Client: My target is an MqsR family toxin from a Spirochaetota type II toxin-antitoxin system: MNNIIAAQLFIQRLKPLLEQNKVVFDPRNQKTMRFLLEEDMDESDVFEYLRKLDSSNYYDGPKADRNGEAGDIMMFLYPYEKTRIYIKLKIWTDKNGDFGAVISFHEEGDYD

The starting antibody Fv is: VH: QVQLQESGPGLVKPSQTLSLTCSFSGFSLSTTSVGVGWIRQPSGKGLEWLAYIYSGGLTVYNPSLKSRLTISKDTSKNQVSLKITSVTAADTAVYFCARHNILKTDYWGQGTLVTVSS VL: DIQMTQSTSSLSASVGDRVTITCRASQRGEISVAWYQQKPGKAVKLLIYYTDILQSGVPSRFSGSGSGTDYTLTISSLQQEDFATYFCQQVSYISFTFGQGTKLEIK

The two are predicted to dock like this:
Amino acid sequence: MNNIIAAQLFIQRLKPLLEQNKVVFDPRNQKTMRFLLEEDMDESDVFEYLRKLDSSNYYDGPKADRNGEAGDIMMFLYPYEKTRIYIKLKIWTDKNGDFGAVISFHEEGDYD
Amino acid sequence: QVQLQESGPGLVKPSQTLSLTCSFSGFSLSTTSVGVGWIRQPSGKGLEWLAYIYSGGLTVYNPSLKSRLTISKDTSKNQVSLKITSVTAADTAVYFCARHNILKTDYWGQGTLVTVSS
Amino acid sequence: DIQMTQSTSSLSASVGDRVTITCRASQRGEISVAWYQQKPGKAVKLLIYYTDILQSGVPSRFSGSGSGTDYTLTISSLQQEDFATYFCQQVSYISFTFGQGTKLEIK
């Protein structure tokens, strides 16, 4: 079982991308925007949580993108108030280097 | 105040390369997860997205046109450029540039007409 | 790649009417939809993003909704200035596909 090691490697790839402005939001779902508005968070708040991730936050993955797109998907749960934040991230390699995307950032259990 | 302005050649002959420049003010592509993209509209028709470039250098192209498109940025000049190779009459359109803040495409230029004609 | 279809190319209505414009995605899934207004001689204007969030400065008579494959823009009481062409758009970090547009005309 190497999914924890996969999460460690994913986070190692993610953190430089955050510093280089190479992580974008993917506006695929309502739940993330709704959560950000409800919690009065913006993009910089989200990135601060991502910078705090470690392998103890691992939830699921690696998985292929549901839309058939290239890249590796990893899911995390991060403690937040009396719940956890469900964080779904993607990293892929493009001709211009590695890039990341935030696919989901909302309360756990809000999977509708 | 955010503003974007397109400039282009007006008239291009078939088989040539169309070059467009978007000059913008009120924001920068140096420090945020923001992008600038190109959308076109043939006369009497709908909007067709072409390409986007993000501050971190990610480029995204419409798959139907990808082999003919090149988007680039000059961050110090607040400019984004698009090239379309091997143009035909089908490339005649009004070309818009627009800002994409990861969450929305909120500011558009007024558009510049490009006609492909012999 | 996700396609967005606005099957109604034009729609006639009167001032005061409730108008609904529809857009259908080719794939079920997690997608974000934006709505735009275009008038001749004017810059394209964002109305709705993330399916149902109203852009700042847009009148509250505009609203968005939808899930799965079906998305709508609603104008609760049509005003004279609302006669325009409306486009939906699927938005993600790699795709920005527009619907074909729906022209809203005075009846």

How does it sit?

Consultant: The structures and binding effects here are all computed, not measured. Numbering runs sequentially along each chain; binder residues are marked heavy or light, and the rest are the target's.

Light Tyr93 lies against Val24, Asp26, Trp92 and Ala101, hydrogen-bonding to Glu69 and Lys90. Heavy Leu58 covers Trp92 and Phe99, heavy Ile102 meets Phe25, and light Tyr50 rests on Pro27 and Met33. Each round is compared with the template, the best design so far.

Client: Heavy Ser30 grazes Asn21. What is the effect of changing heavy serine 30 to threonine?

Consultant: Neutral: predicted binding is essentially unaltered, and the template stays. Threonine also only grazes Asn21, so its extra methyl probably adds little.

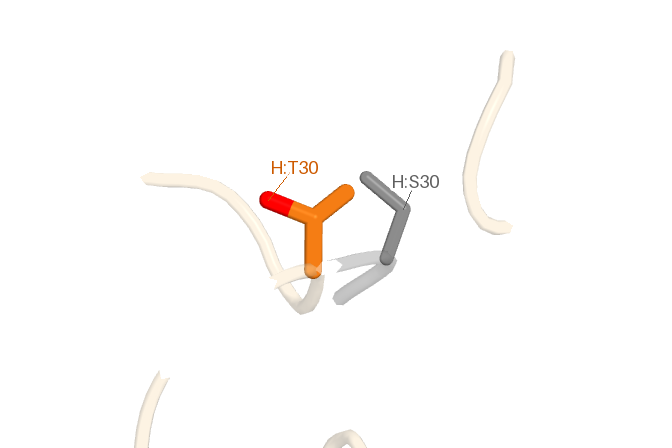
Heavy serine 30 to threonine, with the old side chain gray and the new orange; target residues, blue in close-ups, are too distant to appear. Here and below, any dashes link polar atoms that lie close in one sampled model; the text counts only contacts that most of the models share.

Client: Are heavy threonine 59 to isoleucine and light tyrosine 93 to valine an improvement or a regression? The threonine hydrogen-bonds to Asn96, the tyrosine to Glu69 and Lys90.

Consultant: A predicted regression, so neither is kept. Valine still meets Val24 and bonds to Asp26 through its backbone, but leaves Trp92 and Ala101. Both positions lose their original hydrogen bonds, so either could be responsible.

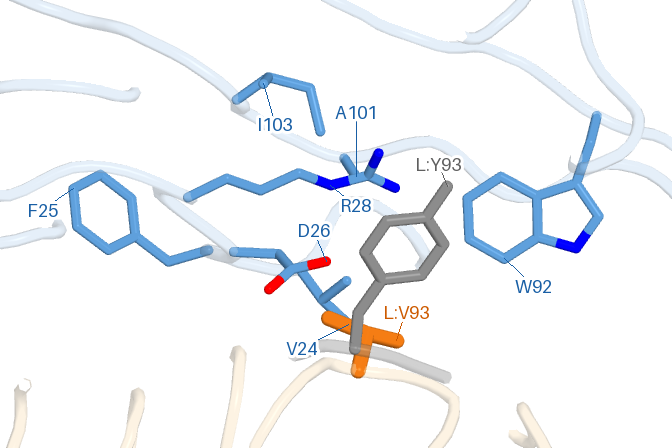
Light tyrosine 93 to valine, with target Val24, Asp26, Trp92 and Ala101.

Client: At those same hydrogen-bonding positions, should heavy threonine 59 to glutamate and light tyrosine 93 to arginine go into affinity maturation?

Consultant: Yes; they are predicted to boost binding, and both enter the template. Glutamate keeps the Asn96 bond and adds a salt bridge to Lys95. Arginine pairs with Asp26 and Glu69, though near the positive Lys90. Charge pairing may help, but neither change is isolated.

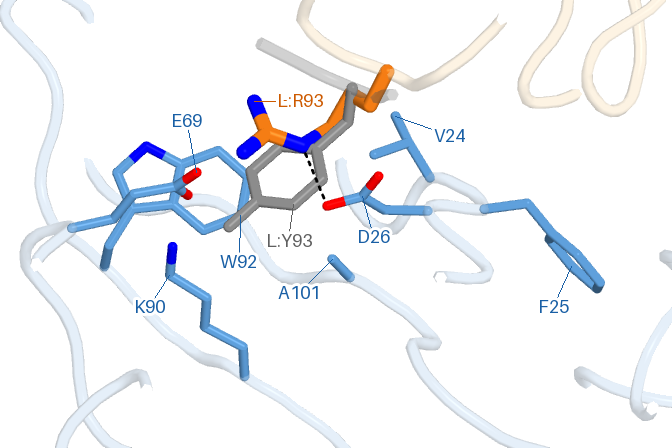
Light tyrosine 93 to arginine, with target Asp26, Glu69 and Lys90.

Client: Heavy Thr32 skims Asn21 and Glu43, and heavy Leu103 rests on Pro27. How do heavy threonine 32 to alanine and heavy leucine 103 to tryptophan alter recognition?

Consultant: Modelled recognition improves, and both are kept. Alanine nestles against Asn21 and Phe47, its backbone bonding to Glu43, while tryptophan reaches Met33. The smaller alanine may let its loop settle closer, though the contributions can't be separated.

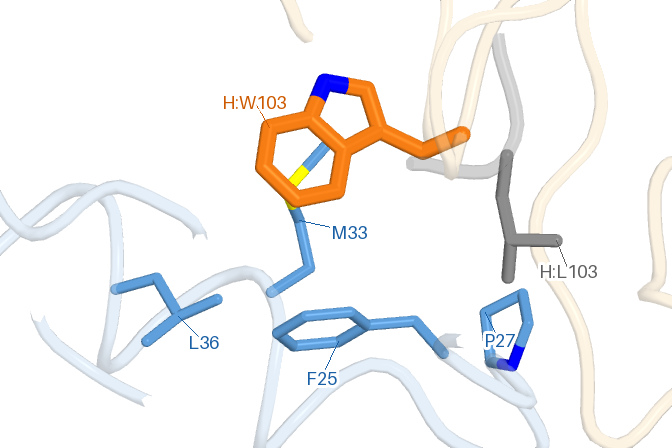
Heavy leucine 103 to tryptophan, with target Pro27, Met33 and Leu36.

Client: Would heavy glycine 56 to glutamine with light tyrosine 50 to valine hurt? The glycine brushes Gln20, Asn21, Lys22 and Phe99; the tyrosine covers Pro27 and Met33.

Consultant: Yes, they're predicted to hurt badly, and are dropped. Glutamine meets Lys22, valine trades Pro27 and Met33 for Gln30, and heavy Glu59 loses its Asn96 bond. Losing the ring's coverage or glycine's flexibility could explain it.

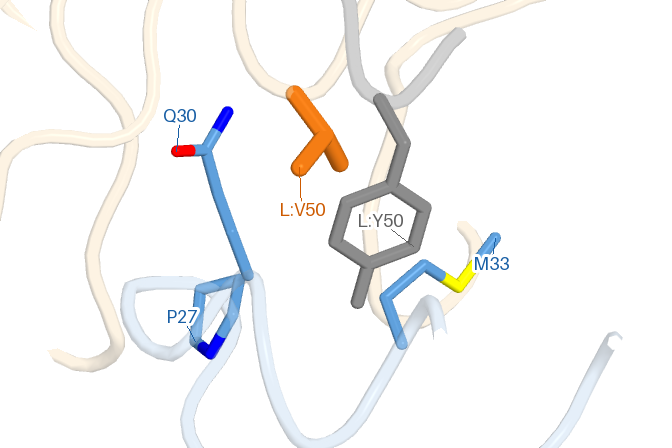
Light tyrosine 50 to valine, with target Pro27, Gln30 and Met33.

Client: Light Ile94 just reaches Glu69. Following light isoleucine 94 to lysine, how does the binder compare?

Consultant: It is expected to bind comparably, so the template stands. Lysine forms a salt bridge with Glu69, perhaps only repaying the cost of taking both charges away from water.

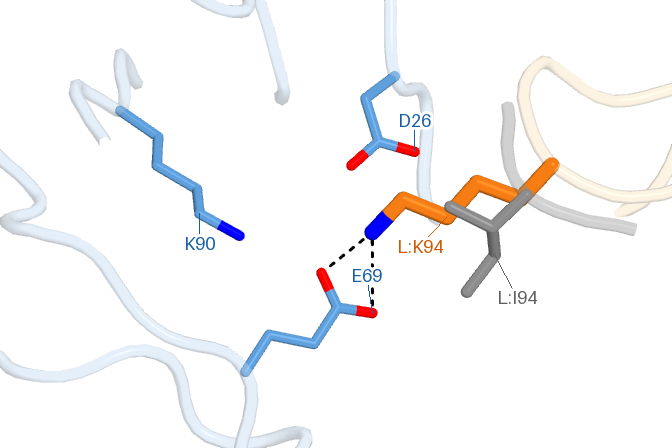
Light isoleucine 94 to lysine, with target Asp26, Glu69 and Lys90.

Client: Characterise heavy serine 33 to lysine with light tyrosine 50 to phenylalanine. The serine hydrogen-bonds to Glu43 and the Phe25 backbone; the tyrosine contacts Pro27 and Met33.

Consultant: Strongly unfavourable: predicted binding suffers, and neither is kept. Lysine lies against Phe47 without those bonds, phenylalanine meets Gln30 and Met33, and light Arg93 loses its Asp26 bridge. The long, charged lysine may fit poorly, though it isn't tested alone.

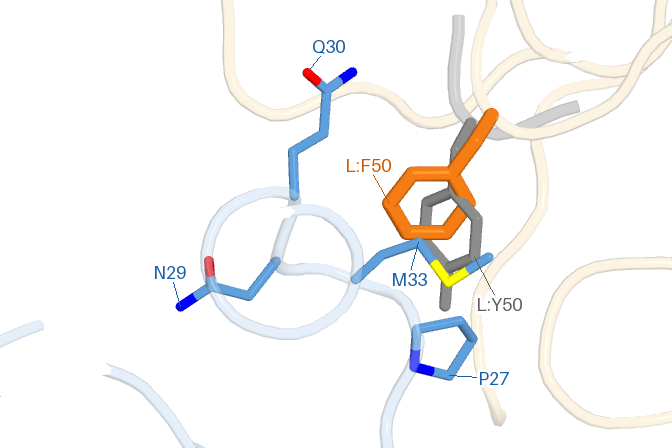
Light tyrosine 50 to phenylalanine, with target Pro27, Gln30 and Met33.

Client: Is heavy serine 33 to asparagine, with light isoleucine 31 to methionine, an improvement or a regression? The serine has those same bonds; the isoleucine has no lasting contact.

Consultant: Neither; it is predicted to perform on par, so the template holds. Asparagine sits against Phe25 and Phe47, and methionine skims Pro27 and Arg28. Compact packing may make up for the serine's bonds.

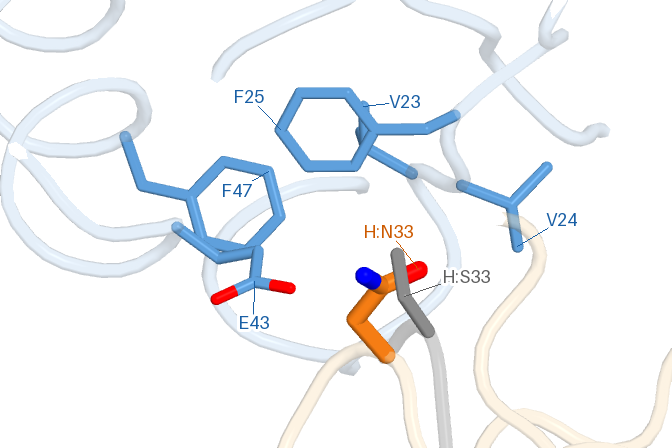
Heavy serine 33 to asparagine, with target Phe25, Glu43 and Phe47.

Client: Should heavy isoleucine 102 to leucine and light tyrosine 50 to arginine go forward? The isoleucine touches Phe25, the tyrosine Pro27 and Met33.

Consultant: No; they are predicted to undermine binding. Leucine keeps Phe25, but arginine holds only Met33, and light Ile53 slips off Leu37. This hydrophobic patch plausibly disfavours a charge, although leucine may contribute.

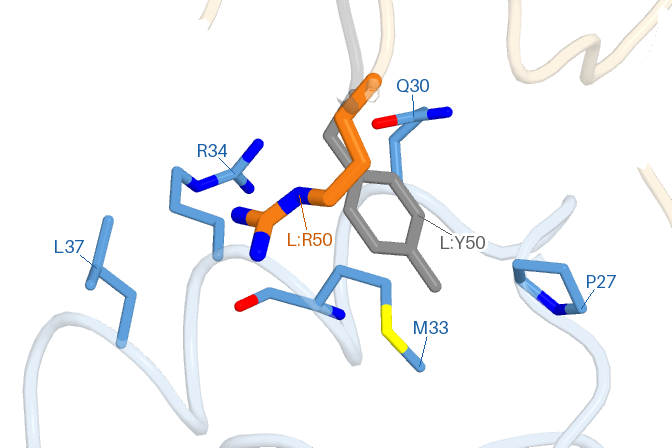
Light tyrosine 50 to arginine, with target Pro27, Met33, Arg34 and Leu37.

Client: How do light tyrosine 50 to phenylalanine and light arginine 93 to tyrosine alter recognition? Light Tyr50 covers Pro27 and Met33; light Arg93 bridges to Asp26 and Glu69, near Arg28 and Lys90.

Consultant: Computed recognition improves, and both join the template. Phenylalanine contacts Asn29, Gln30 and Met33, while the restored tyrosine regains Ala101 and its Lys90 bond. Relief of charge repulsion may contribute, and arginine's earlier success could have owed more to its partner change.

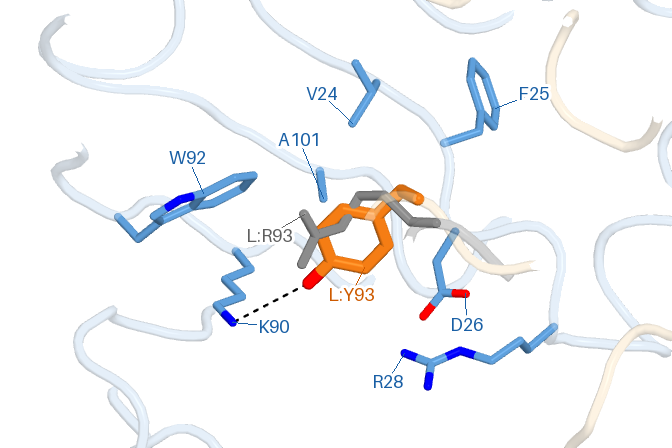
Light arginine 93 to tyrosine, with target Asp26, Arg28, Lys90 and Trp92.

Client: Heavy Ala32 touches Asn21 and Phe47, and heavy Leu58 spans Trp92 and Phe99. Would heavy alanine 32 to leucine with heavy leucine 58 to valine hurt?

Consultant: Yes, the predicted loss is large, so both are left out. The new leucine meets Glu43, Ser44 and Phe47, valine loses Trp92, and neighbouring backbone bonds to Asn21 and Asn96 disappear. One side chain may be too bulky, the other too short.

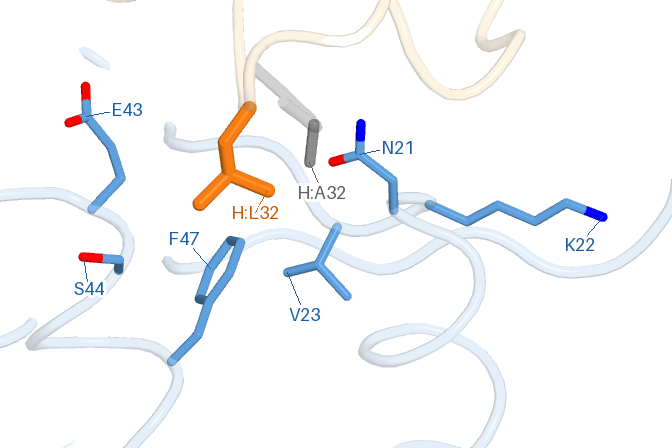
Heavy alanine 32 to leucine, with target Asn21, Glu43, Ser44 and Phe47.

Client: Heavy Trp103 now lies across Pro27, Met33 and Leu36. Following heavy tryptophan 103 to glycine, how does the binder compare?

Consultant: It is predicted to bind better, and becomes the template. Glycine hardly reaches Pro27, but heavy Ile102 gains Met33, and light Phe50 gains Pro27 and a backbone bond to Gln30. The tryptophan probably crowds its neighbours out of those contacts.

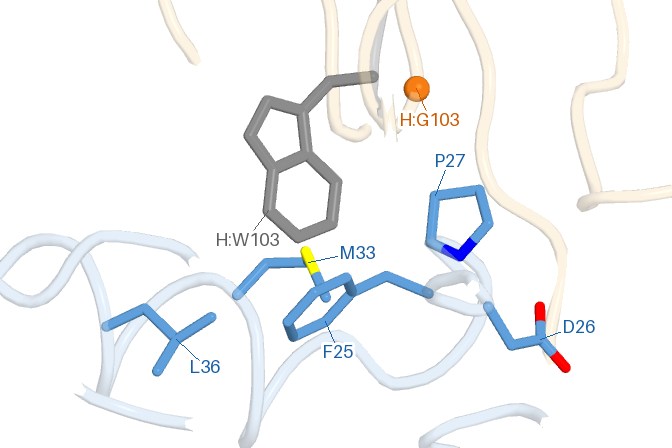
Heavy tryptophan 103 to glycine, with target Pro27, Met33 and Leu36.

Client: What is the effect of heavy leucine 58 to methionine with light valine 91 to tryptophan? The leucine covers Trp92 and Phe99; the valine brushes Pro27 and Arg28.

Consultant: Unfavourable: modelled binding suffers, and the template stays. Methionine adds Val24 and tryptophan presses on Pro27, but the Lys95 salt bridge and hydrogen bonds to Asn96 and Asn29 go. Added bulk may displace the surrounding loops.

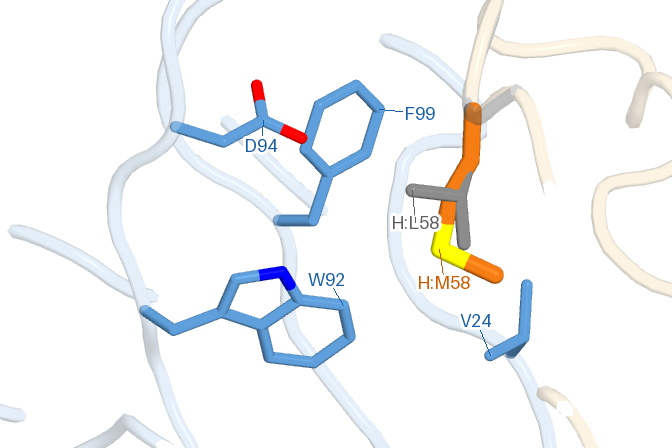
Heavy leucine 58 to methionine, with target Val24, Trp92 and Phe99.

Client: Are heavy threonine 31 to valine and heavy serine 33 to alanine an improvement or a regression? The threonine skims Asn21 and Glu43; the serine hydrogen-bonds to Glu43.

Consultant: Neither; predicted binding is on par, and they aren't adopted. Valine grazes Glu43, and alanine keeps only the backbone bond to it, suggesting the serine's hydroxyl is dispensable.

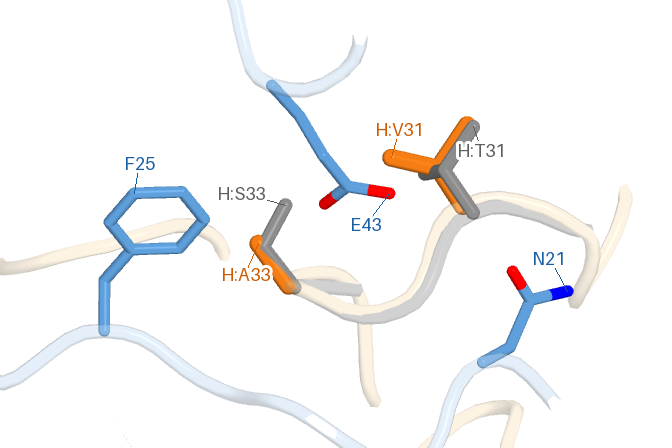
Heavy serine 33 to alanine and heavy threonine 31 to valine, with target Asn21, Phe25 and Glu43.

Client: Should heavy isoleucine 102 to leucine and light phenylalanine 50 to tyrosine go forward? The isoleucine contacts Phe25 and Met33, the phenylalanine Pro27, Met33 and Leu37.

Consultant: They're optional; predicted binding seems unaffected, and the template stands. Leucine retains only Phe25, while tyrosine reproduces phenylalanine's contacts, so the ring probably matters more than the hydroxyl.

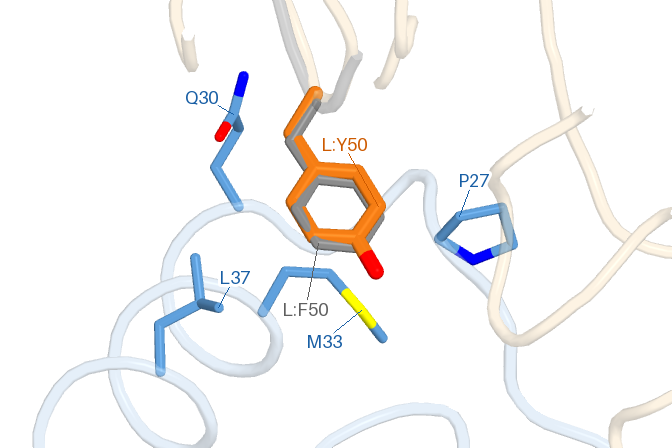
Light phenylalanine 50 to tyrosine, with target Pro27, Gln30, Met33 and Leu37.

Client: How does light phenylalanine 50 to tyrosine alter recognition alongside light valine 91 to leucine? The phenylalanine covers that same patch; the valine lightly touches Pro27 and Arg28.

Consultant: Modelled recognition is about unchanged, so neither is kept. Tyrosine holds Met33, Leu37 and the backbone bond to Gln30. Leucine stays as peripheral as valine, which likely explains its indifference.

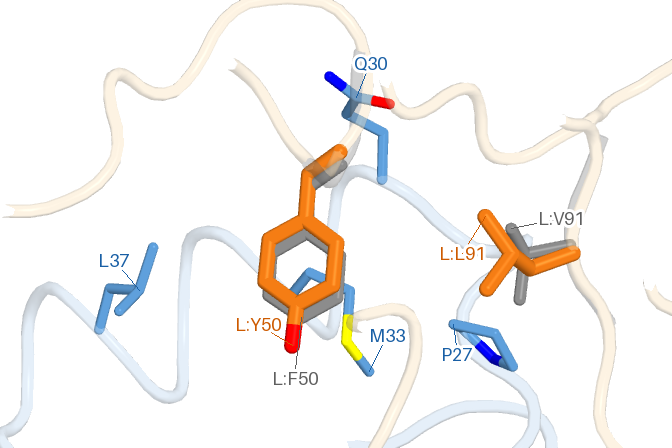
Light phenylalanine 50 to tyrosine and light valine 91 to leucine, with target Pro27, Gln30, Met33 and Leu37.

Client: Which design is best overall?

Consultant: The template from round twelve: VH: QVQLQESGPGLVKPSQTLSLTCSFSGFSLSTASVGVGWIRQPSGKGLEWLAYIYSGGLEVYNPSLKSRLTISKDTSKNQVSLKITSVTAADTAVYFCARHNIGKTDYWGQGTLVTVSS VL: DIQMTQSTSSLSASVGDRVTITCRASQRGEISVAWYQQKPGKAVKLLIYFTDILQSGVPSRFSGSGSGTDYTLTISSLQQEDFATYFCQQVSYISFTFGQGTKLEIK

It carries heavy Ala32, heavy Glu59, heavy Gly103 and light Phe50, with light Tyr93 restored. It is predicted to bind far better than the start, through a confidently modelled interface.

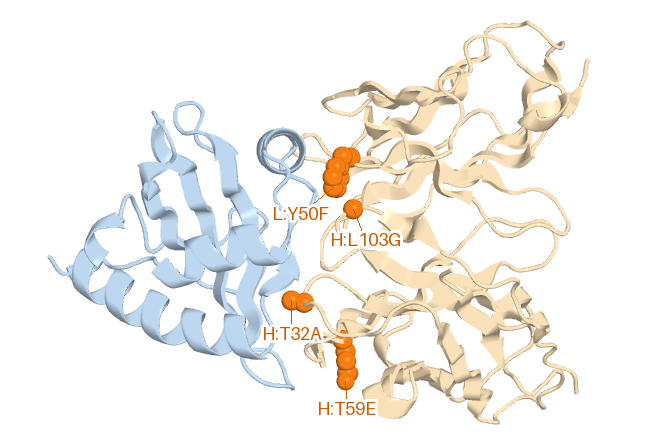
The final complex, target pale blue and binder pale orange, with side chains that differ from the start as orange spheres.

Client: What does this target want from a binder?

Consultant: The predictions favour an aromatic ring, phenylalanine or tyrosine, at light 50 over Pro27, Met33 and Leu37, and tyrosine at light 93, combining packing with bonds to Glu69 and Lys90. They favour leucine at heavy 58 against Trp92 and Phe99, glutamate at heavy 59 beside Lys95, and isoleucine or leucine at heavy 102 on Phe25. Compact residues suit heavy 32 and 33, where the backbone bonds to Glu43.

Designs fare worse with valine or arginine at light 50, valine at light 93, tryptophan at light 91, leucine at heavy 32, lysine at heavy 33, or valine or methionine at heavy 58, though all come from paired changes. The clearest single preference is glycine over tryptophan at heavy 103, apparently leaving its neighbours room to pack.